# Designing a minibinder against TsaE

A phenylalanine sits in a loop of the target, just ahead of a β-strand, with charged loop residues and a short helical patch nearby. The target is TsaE, a tRNA threonylcarbamoyladenosine biosynthesis protein from candidate-phyla bacteria. Every structure and binding effect here is computed, and none is measured.

Target sequence: MKKSTEKLNIKSQKLNGKAKTKKFFTVSPLETENVAKVLARAVLETQLAKSARVIALVGELGSGKTTFTQGFAKGLGVREKILSPTFILMRRYELKTKNYKLKTRYFYHIDCYRLDNPVKELLYLGFKKILADPGNIVAVEWADRIKRILPKDVLWVHFKNMAENQRSITIE

Starting binder, 81 residues: MKIKEYEASNDDNRFRAKITFEEDNVKETFFVKAKSLESLIAYVEKDLKKLKESADKDDKDEKQEIKIIEEILKFLKSLKQ

In silico complex, binder last:
């Protein structure tokens, strides 16, 4: 029953009746990072992509989005720890991923929380060009704020606070 | 200099910048926005203080993050002359 260890298994969903939905329960930041790390490795193993691989993070403040992003970046090989300083709108990391069939060049981390008009700002920054490039992996925090400019094949990751230190993570 | 290129504008009562840090094999680009250069500097100083207070001095990755943010701060201050 418990799925909170380092050997987190991504299983096919059966709880909500929808195919390909996966749900995880975590009781610590480390467990949340481990879920993200496993997802990052799976994303890197993608053999074919016509556009950027996008992970859209949605949930209330303090629900684990930033912790998940740190684990995701770790799984991409960026660094064991990266930080999300409040002054950064978007951060691009050059990746060293030459060991995978699909060559991945950049990881973009975007946080829409502090933007007045995130759609306008991201389009100004060339977000459509970023999304069109299969060499990019993109993680967006507060992604519901830009849903109308995200592609249809985005992986949505929903975070909920359950109990003290317990989080629910749903990937669909 | 570790800041290799930048673009900045100050219009519509907003300061925006694209700042590329490069040293050795680390190349990262920061896209930032604030009401002004002064407010951006204040935000960076606040974030840097928090990071230094919580950082493990033996953690190589946290030291790298601090270094990058310090270089960004130094660069932003140089824009004020």
């Amino acid at each position: 029953m418990k799925k909170s260890t380092e050997k987190l298994n991504i299983k096919s969903q059966k709880l909500n009746g929808k195919a390909k939905t996966k749900k995880f329960f975590t009781v610590s930041p480390l467990e949340t990072e481990n879920v993200a790390k496993v997802l990052a490795r799976a994303v890197l193993e993608t053999q074919l992509a016509k556009s950027a691989r996008v992970i859209a993070l949605v949930g209330e403040l303090g629900s684990g989005k930033t912790t998940f992003t740190q684990g995701f970046a770790k799984g991409l090989g960026v660094r064991e720890k990266i930080l999300s300083p409040t002054f950064i709108l978007m951060r691009r990391y050059e990746l060293k991923t030459k060991n995978y069939k699909l060559k991945t060049r950049y990881f973009y981390h975007i946080d829409c929380y502090r933007l007045d008009n995130p759609v306008k700002e991201l389009l100004y920054l060339g977000f459509k060009k970023i999304l069109a490039d299969p060499g990019n992996i993109v993680a967006v925090e507060w992604a519901d704020r830009i849903k109308r400019i995200l592609p249809k094949d985005v992986l949505w990751v929903h975070f909920k606070n359950m109990a003290e230190n317990q989080r629910s993570i749903t990937i669909e | 200099m570790k800041i290799k290129e930048y673009e900045a504008s100050n219009d519509d009562n907003r300061f925006r910048a694209k700042i590329t840090f490069e040293e050795d094999n680390v190349k990262e680009t920061f896209f930032v926005k604030a009401k002004s250069l002064e407010s951006l500097i204040a935000y960076v100083e606040k974030d840097l203080k928090k990071l230094k207070e919580s950082a493990d001095k033996d953690d190589k990755d946290e030291k790298q993050e601090i270094k990058i943010i310090e270089e960004i701060l130094k660069f932003l201050k140089s824009l004020k002359q």

The binder's third strand pairs with the target's strand from Leu89 to Glu94, while its helices cover the loop from Arg79 to Ile88, which holds that phenylalanine, Phe87. Every residue named with a number below 79 is the binder's, and the rest are the target's. Each round mutates the current lead, initially the starting binder, and is judged against it.

1. Tighter or looser binding with glutamine in place of Glu28, a third-strand residue that forms salt bridges with the target's Arg79 and Arg91 and leans on Tyr93? Neither, really, by prediction, so the lead stands. Gln28 hydrogen-bonds to Glu80 and Arg91 and still meets Tyr93, which may compensate for the lost charge.

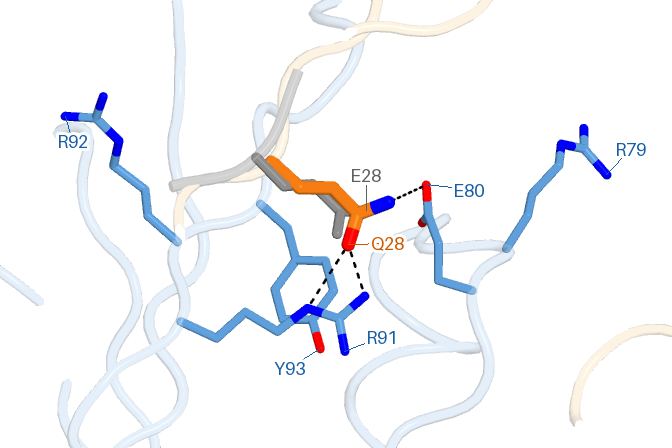
Glutamine in place of Glu28 near Arg79, Glu80, Arg91 and Tyr93, with the old side chain gray, the new one orange and target residues blue. Dashes in these pictures mark polar contacts in a single prediction; only those that persist from model to model count as bonds in the text.

2. Is binding impaired by lysine in place of Arg16 and proline in place of Glu65? Arg16, on the second strand, pairs with the target's Glu121; Glu65, in the second helix, pairs with Arg79 and Arg91. Yes, predicted binding is severely impaired, and both mutations are dropped. Lys16 rests against Tyr124 and Pro65 against Lys81 and Leu83, without those salt bridges. Proline may also distort the helix, though neither mutation is tested alone.

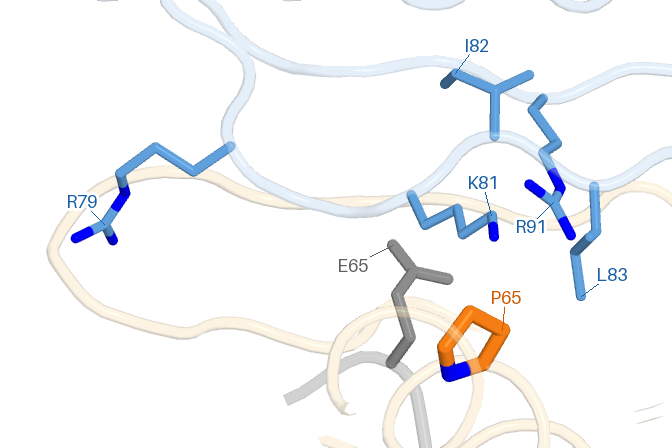
Proline in place of Glu65, with Arg79, Lys81, Leu83 and Arg91.

3. Does affinity rise or fall with glutamate in place of Asp47? This first-helix aspartate nestles against the target's Pro85, Thr86 and Phe87, hydrogen-bonding to the Thr86 side chain and the backbone of Thr86 and Phe87. Predicted affinity falls sharply, so aspartate stays. Glu47 still touches Pro85 and Phe87 but loses the hydrogen bonds. An extra methylene probably carries the carboxylate past its best position.

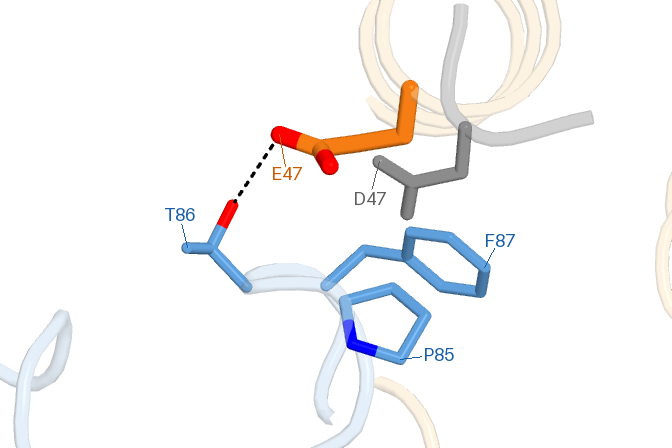
Glutamate in place of Asp47, beside Pro85, Thr86 and Phe87.

4. What's the verdict on isoleucine in place of Phe31, which pairs its third-strand backbone with the target's Leu89 and Met90 and lays its ring against Met90 and Leu125? Unfavourable, with much weaker predicted binding and no change of lead. Ile31 keeps the same partners, so its contacts do not explain the drop. Perhaps a broad ring fills this hydrophobic patch better.

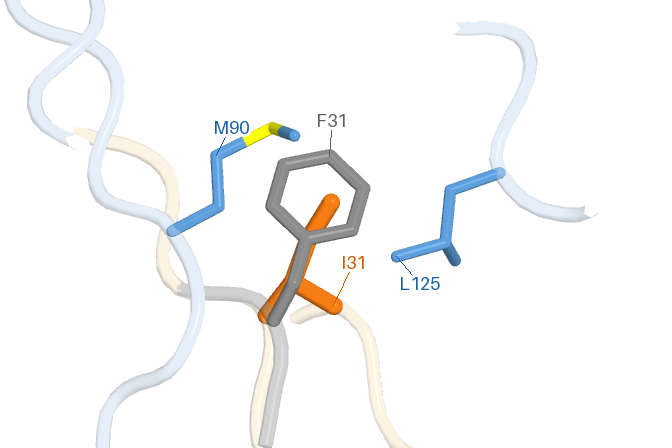
Isoleucine in place of Phe31, with Met90 and Leu125.

5. How is recognition of the target affected by aspartate in place of Glu28 and glutamate in place of Asp47? The originals engage the target's Arg79 and Arg91, and the Thr86–Phe87 backbone, respectively. Modelled recognition suffers, and the pair is discarded. Asp28 keeps Arg91 but loses Arg79 and sits near the like-charged Glu80. Glu47 hydrogen-bonds to Thr86 but again misses the backbone, a plausible cause, though the loss is milder than in round 3.

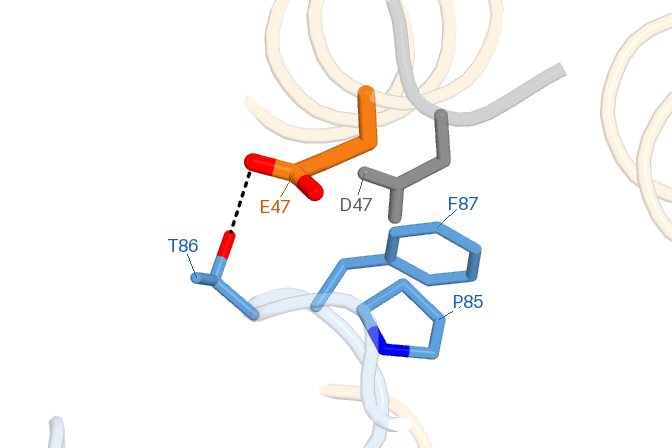
Glutamate in place of Asp47 in the double mutant, with Pro85, Thr86 and Phe87.

6. Tighter or looser binding with tyrosine in place of Arg16, the salt-bridge partner of the target's Glu121? Tighter, the prediction says, and this becomes the current lead. Tyr16 lies against Tyr124 and Leu125 on the target's helix, while the binder's Ser9 and Asp11 also reach Tyr124. Covering this nonpolar surface is probably worth more than an exposed ion pair.

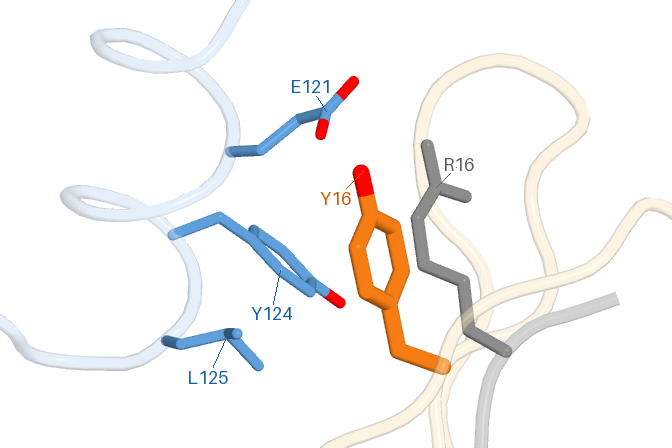
Tyrosine in place of Arg16, with Glu121, Tyr124 and Leu125.

7. Is binding impaired by serine in place of Glu5, a first-strand residue that only grazes the target's Arg92? No, it is predicted to be preserved, and the lead keeps Glu5. Ser5 has no lasting contact with the target, suggesting that this position contributes little.

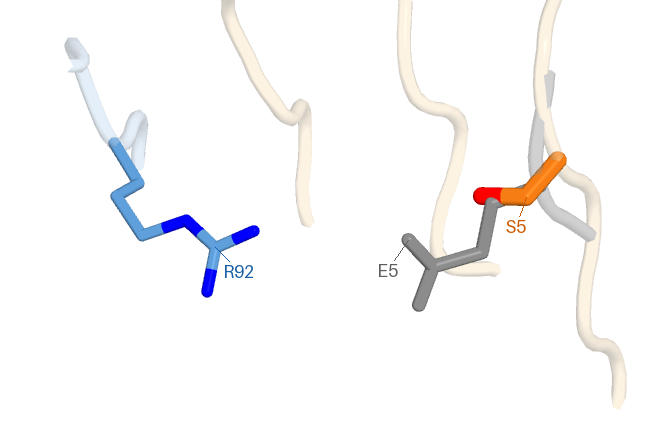
Serine in place of Glu5, with Arg92.

8. Is affinity gained or lost with glutamine in place of Glu62 and tryptophan in place of Glu65? From the second helix, Glu62 pairs with the target's Lys81, and Glu65 with Arg79 and Arg91. A great deal of predicted affinity is lost, and neither mutation is kept. Gln62 falls out of contact, while Trp65 spreads over Leu83, Pro85, Ile88 and Arg91. Added bulk seems a poor exchange for acids facing this basic patch, although the blame cannot be divided.

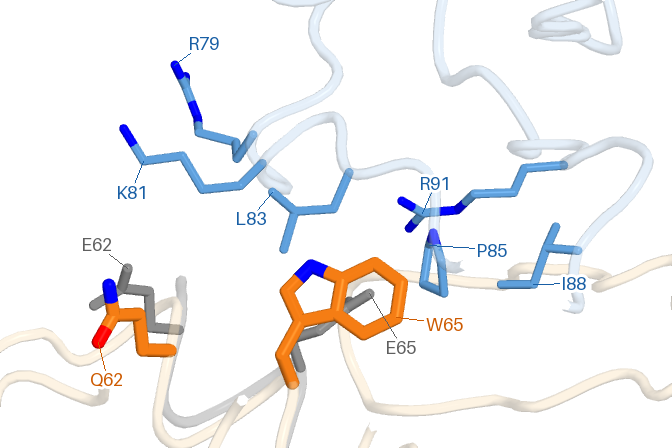
Glutamine in place of Glu62 and tryptophan in place of Glu65, with Arg79, Lys81, Leu83, Pro85, Ile88 and Arg91.

9. What's the verdict on tyrosine in place of both Asp11 and Asp61? Asp11, on the first strand, touches the target's Tyr124; Asp61, in the second helix, touches Lys81 and hydrogen-bonds to its backbone. Neutral: computed binding is about the same, and so the lead stays. Tyr11 meets Lys120 and Tyr124, while Tyr61 shifts to Arg79. New packing may offset the lost hydrogen bond.

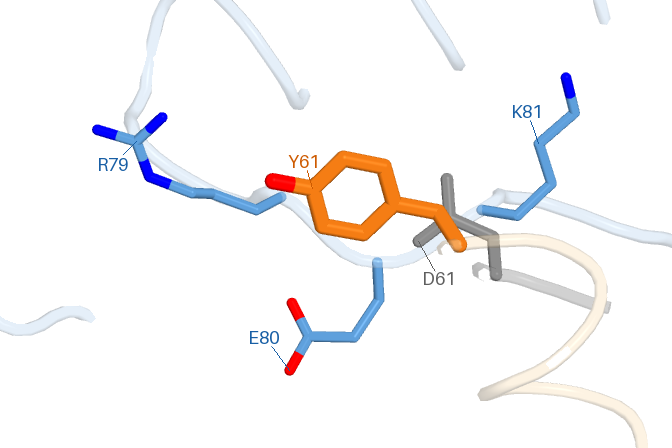
Tyrosine in place of Asp61, with Arg79, Glu80 and Lys81.

10. How does recognition respond to glycine in place of Asp11, the neighbour of the target's Tyr124? It looks essentially the same in the model, and the mutation is set aside. Gly11 makes no persistent contact, so the aspartate's touch on Tyr124 probably adds little.

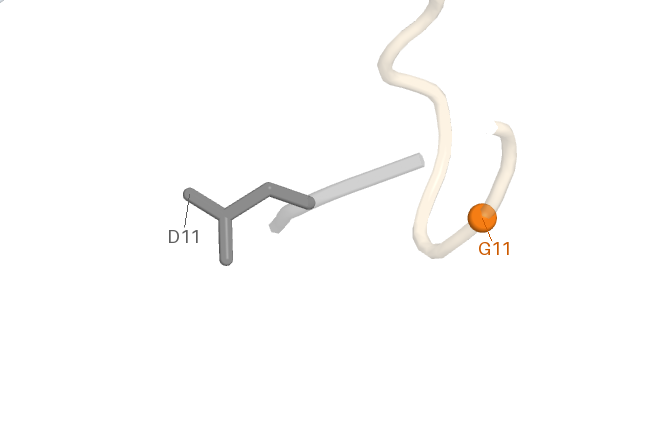
Glycine in place of Asp11, with the old binder laid onto the new pose and no target residue close enough to draw.

11. Tighter or looser binding with lysine in place of that same Asp11, next to the target's Tyr124? Tighter by prediction, and Lys11 joins the current lead. It too lies against Tyr124, and the binder's Tyr16 gains a hydrogen bond to Glu121. A long, positively charged side chain may suit the aromatic ring, though the contacts do not settle this. Simply removing the acid seems insufficient, given the glycine result.

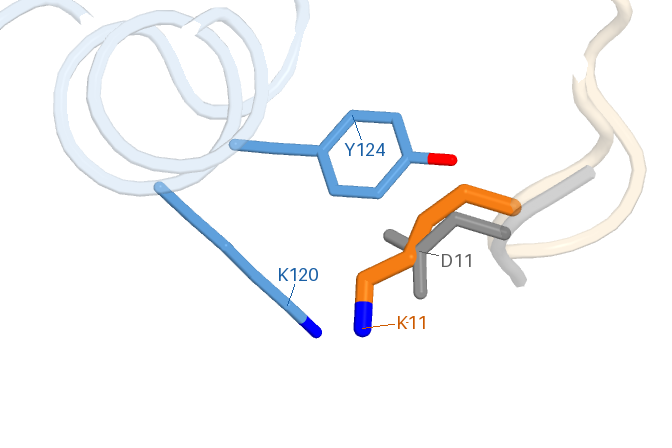
Lysine in place of Asp11, with Lys120 and Tyr124.

12. Is binding impaired by leucine in place of Asp47, which hydrogen-bonds to the target's Thr86 and Phe87? Yes, heavily impaired in the prediction, so Asp47 remains. Leu47 touches only Pro85. It resembles aspartate in shape but its side chain cannot accept hydrogen bonds. Together with the glutamate results, this suggests that the loop needs both polarity and the proper reach.

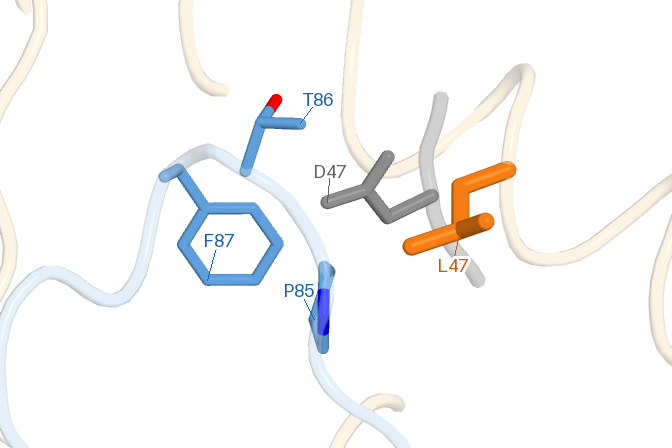
Leucine in place of Asp47, with Pro85, Thr86 and Phe87.

13. Does affinity rise or fall with threonine in place of Lys27 and asparagine in place of Tyr43? Lys27, on the third strand, touches the target's Glu94 and pairs with its backbone; Tyr43, in the first helix, rests on Phe87. Predicted affinity rises, and both mutations enter the current lead. Thr27 keeps the pairing and adds hydrogen bonding to Glu94. Asn43 only brushes Phe87, which the binder's Phe30 now contacts. Firmer strand pairing or repacking around Phe87 could be responsible, and neither mutation can claim the credit alone.

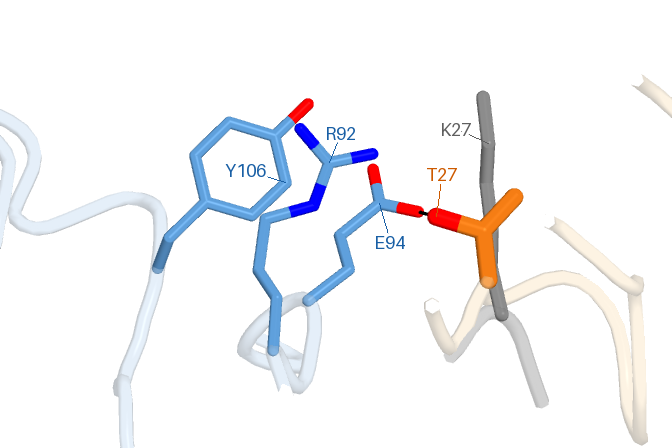
Threonine in place of Lys27, with Arg92, Glu94 and Tyr106.

14. What's the verdict on glutamate in place of Phe30, whose third-strand ring sits against the target's Phe87, Ile88 and Arg91? Unfavourable, with weaker computed binding, so the lead keeps its phenylalanine. Glu30 forms a salt bridge with Arg91 but leaves Phe87 and Ile88, and the binder's Ile69 loses Pro85 and Phe87. The ion pair apparently cannot repay the disruption of this hydrophobic cluster.

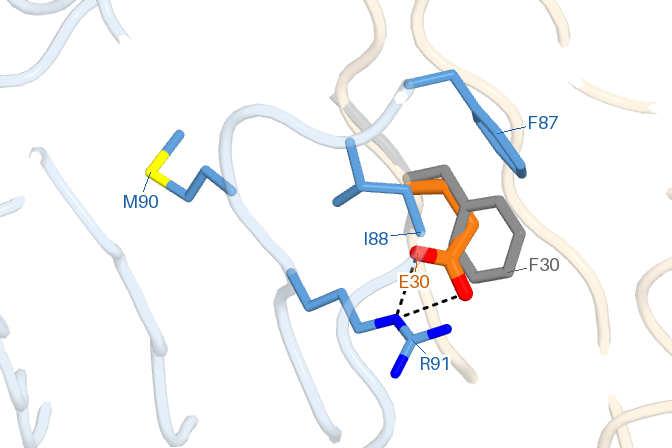
Glutamate in place of Phe30, with Phe87, Ile88, Met90 and Arg91.

15. What happens to recognition with valine in place of Phe21, a second-strand residue in marginal contact with the target's Arg91? Predicted recognition is much the same, and the lead is unchanged. Val21 sits clear of the target, so the ring probably mattered little to the interface.

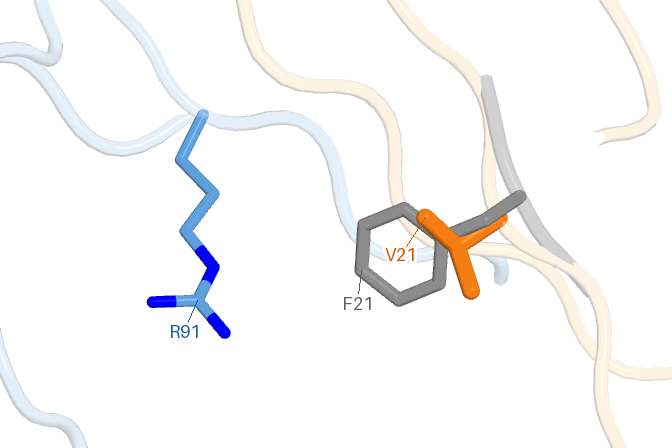
Valine in place of Phe21, with Arg91.

16. Tighter or looser binding with valine in place of Glu23 and asparagine in place of Glu28? Glu23, on the second strand, makes no regular target contact; Glu28 pairs with the target's Arg79 and Arg91. Neither, really, according to the model, and the pair is not adopted. Val23 stays out of contact, while Asn28 hydrogen-bonds to Glu80 and Arg91. As in round 1, an amide seems an adequate substitute amid these mixed charges.

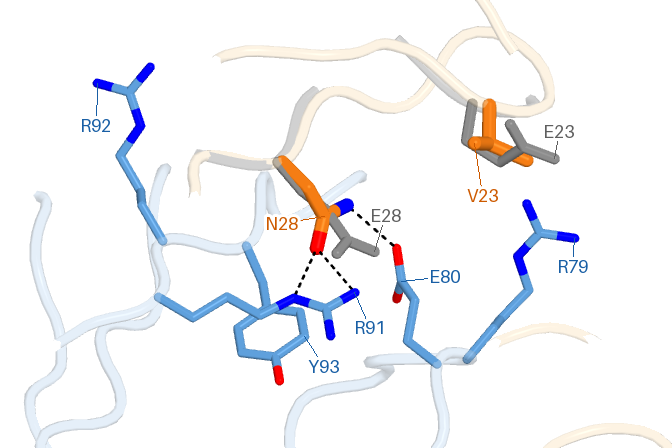
Valine in place of Glu23 and asparagine in place of Glu28, with Arg79, Glu80, Arg91 and Tyr93.

17. Is binding impaired by arginine in place of Lys33 and valine in place of Glu65? Lys33, on the third strand, pairs with the target's Asp116 and Glu121, and Glu65 with Arg79 and Arg91. Yes, predicted binding is badly impaired, and the lead stands. Arg33 keeps Glu121 and gains a backbone hydrogen bond to Phe87, but loses Asp116. Val65 touches Lys81 and Leu83 without any salt bridge. Losing Glu65, as in rounds 2 and 8, is the likelier cause, though it is never isolated.

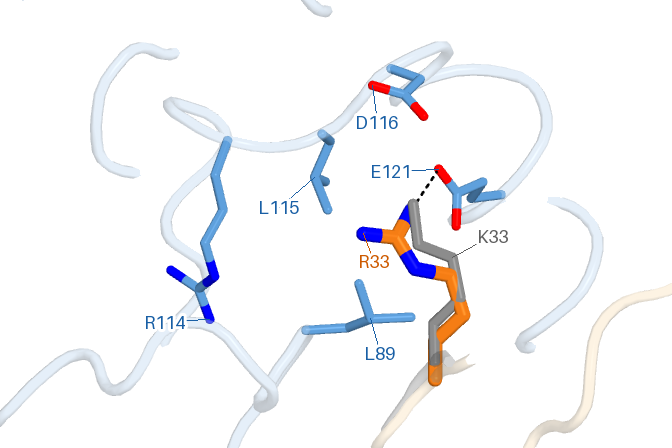
Arginine in place of Lys33, with Leu89, Asp116 and Glu121.

18. Is affinity gained or lost with alanine in place of Thr27 and arginine in place of Phe31? Thr27 hydrogen-bonds to the target's Glu94, while Phe31 contacts Met90, Tyr108 and Leu125. Predicted affinity drops steeply, and both mutations are dropped. Ala27 loses its hold on Glu94. Arg31 keeps the backbone pairing and touches Leu89 and Met90, but leaves Tyr108 and Leu125. Weaker strand pairing and a charge on a hydrophobic patch could both contribute.

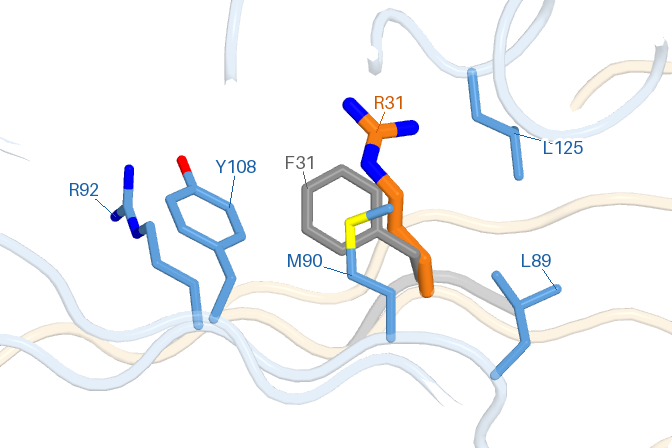
Arginine in place of Phe31, with Leu89, Met90, Tyr108 and Leu125.

The best design overall comes from round 13 and carries Lys11, Tyr16, Thr27 and Asn43. Its interface is confidently modelled, and it is predicted to bind far better than the starting binder.

Final binder: MKIKEYEASNKDNRFYAKITFEEDNVTETFFVKAKSLESLIANVEKDLKKLKESADKDDKDEKQEIKIIEEILKFLKSLKQ

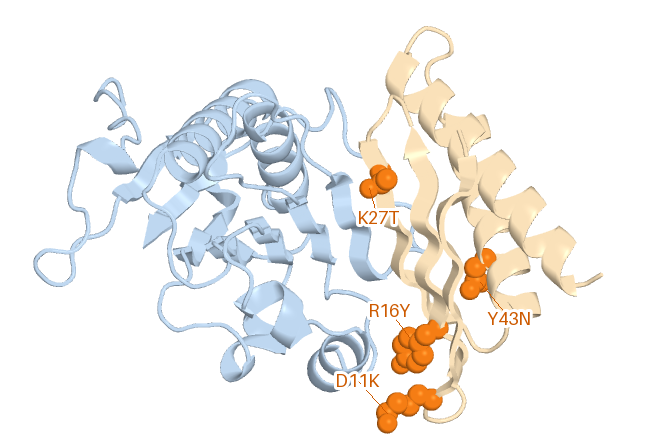
The final complex, with the target pale blue, the binder pale orange and the side chains that differ from the start as orange spheres.

For this target, the predictions favour a binder strand paired along the target's Leu89 to Glu94. It carries phenylalanine at position 30 for Phe87 and Ile88, and at 31 for Met90, Tyr108 and Leu125. They favour the short carboxylate of Asp47 against the Thr86–Phe87 backbone, and Tyr16 and Lys11 against the helix bearing Tyr124. Thr27 and Asn43 are favoured as a pair. Acids at 62 and especially 65, facing Lys81, Arg79 and Arg91, look worth keeping, although that evidence comes only from double mutants.

Position 28 appears to accept glutamate or an amide, and positions 5, 21 and 23 tolerate the changes tried. The predictions argue against lengthening Asp47 or making it nonpolar, replacing either phenylalanine with a smaller or charged side chain, and trading Glu65 for a hydrophobic residue.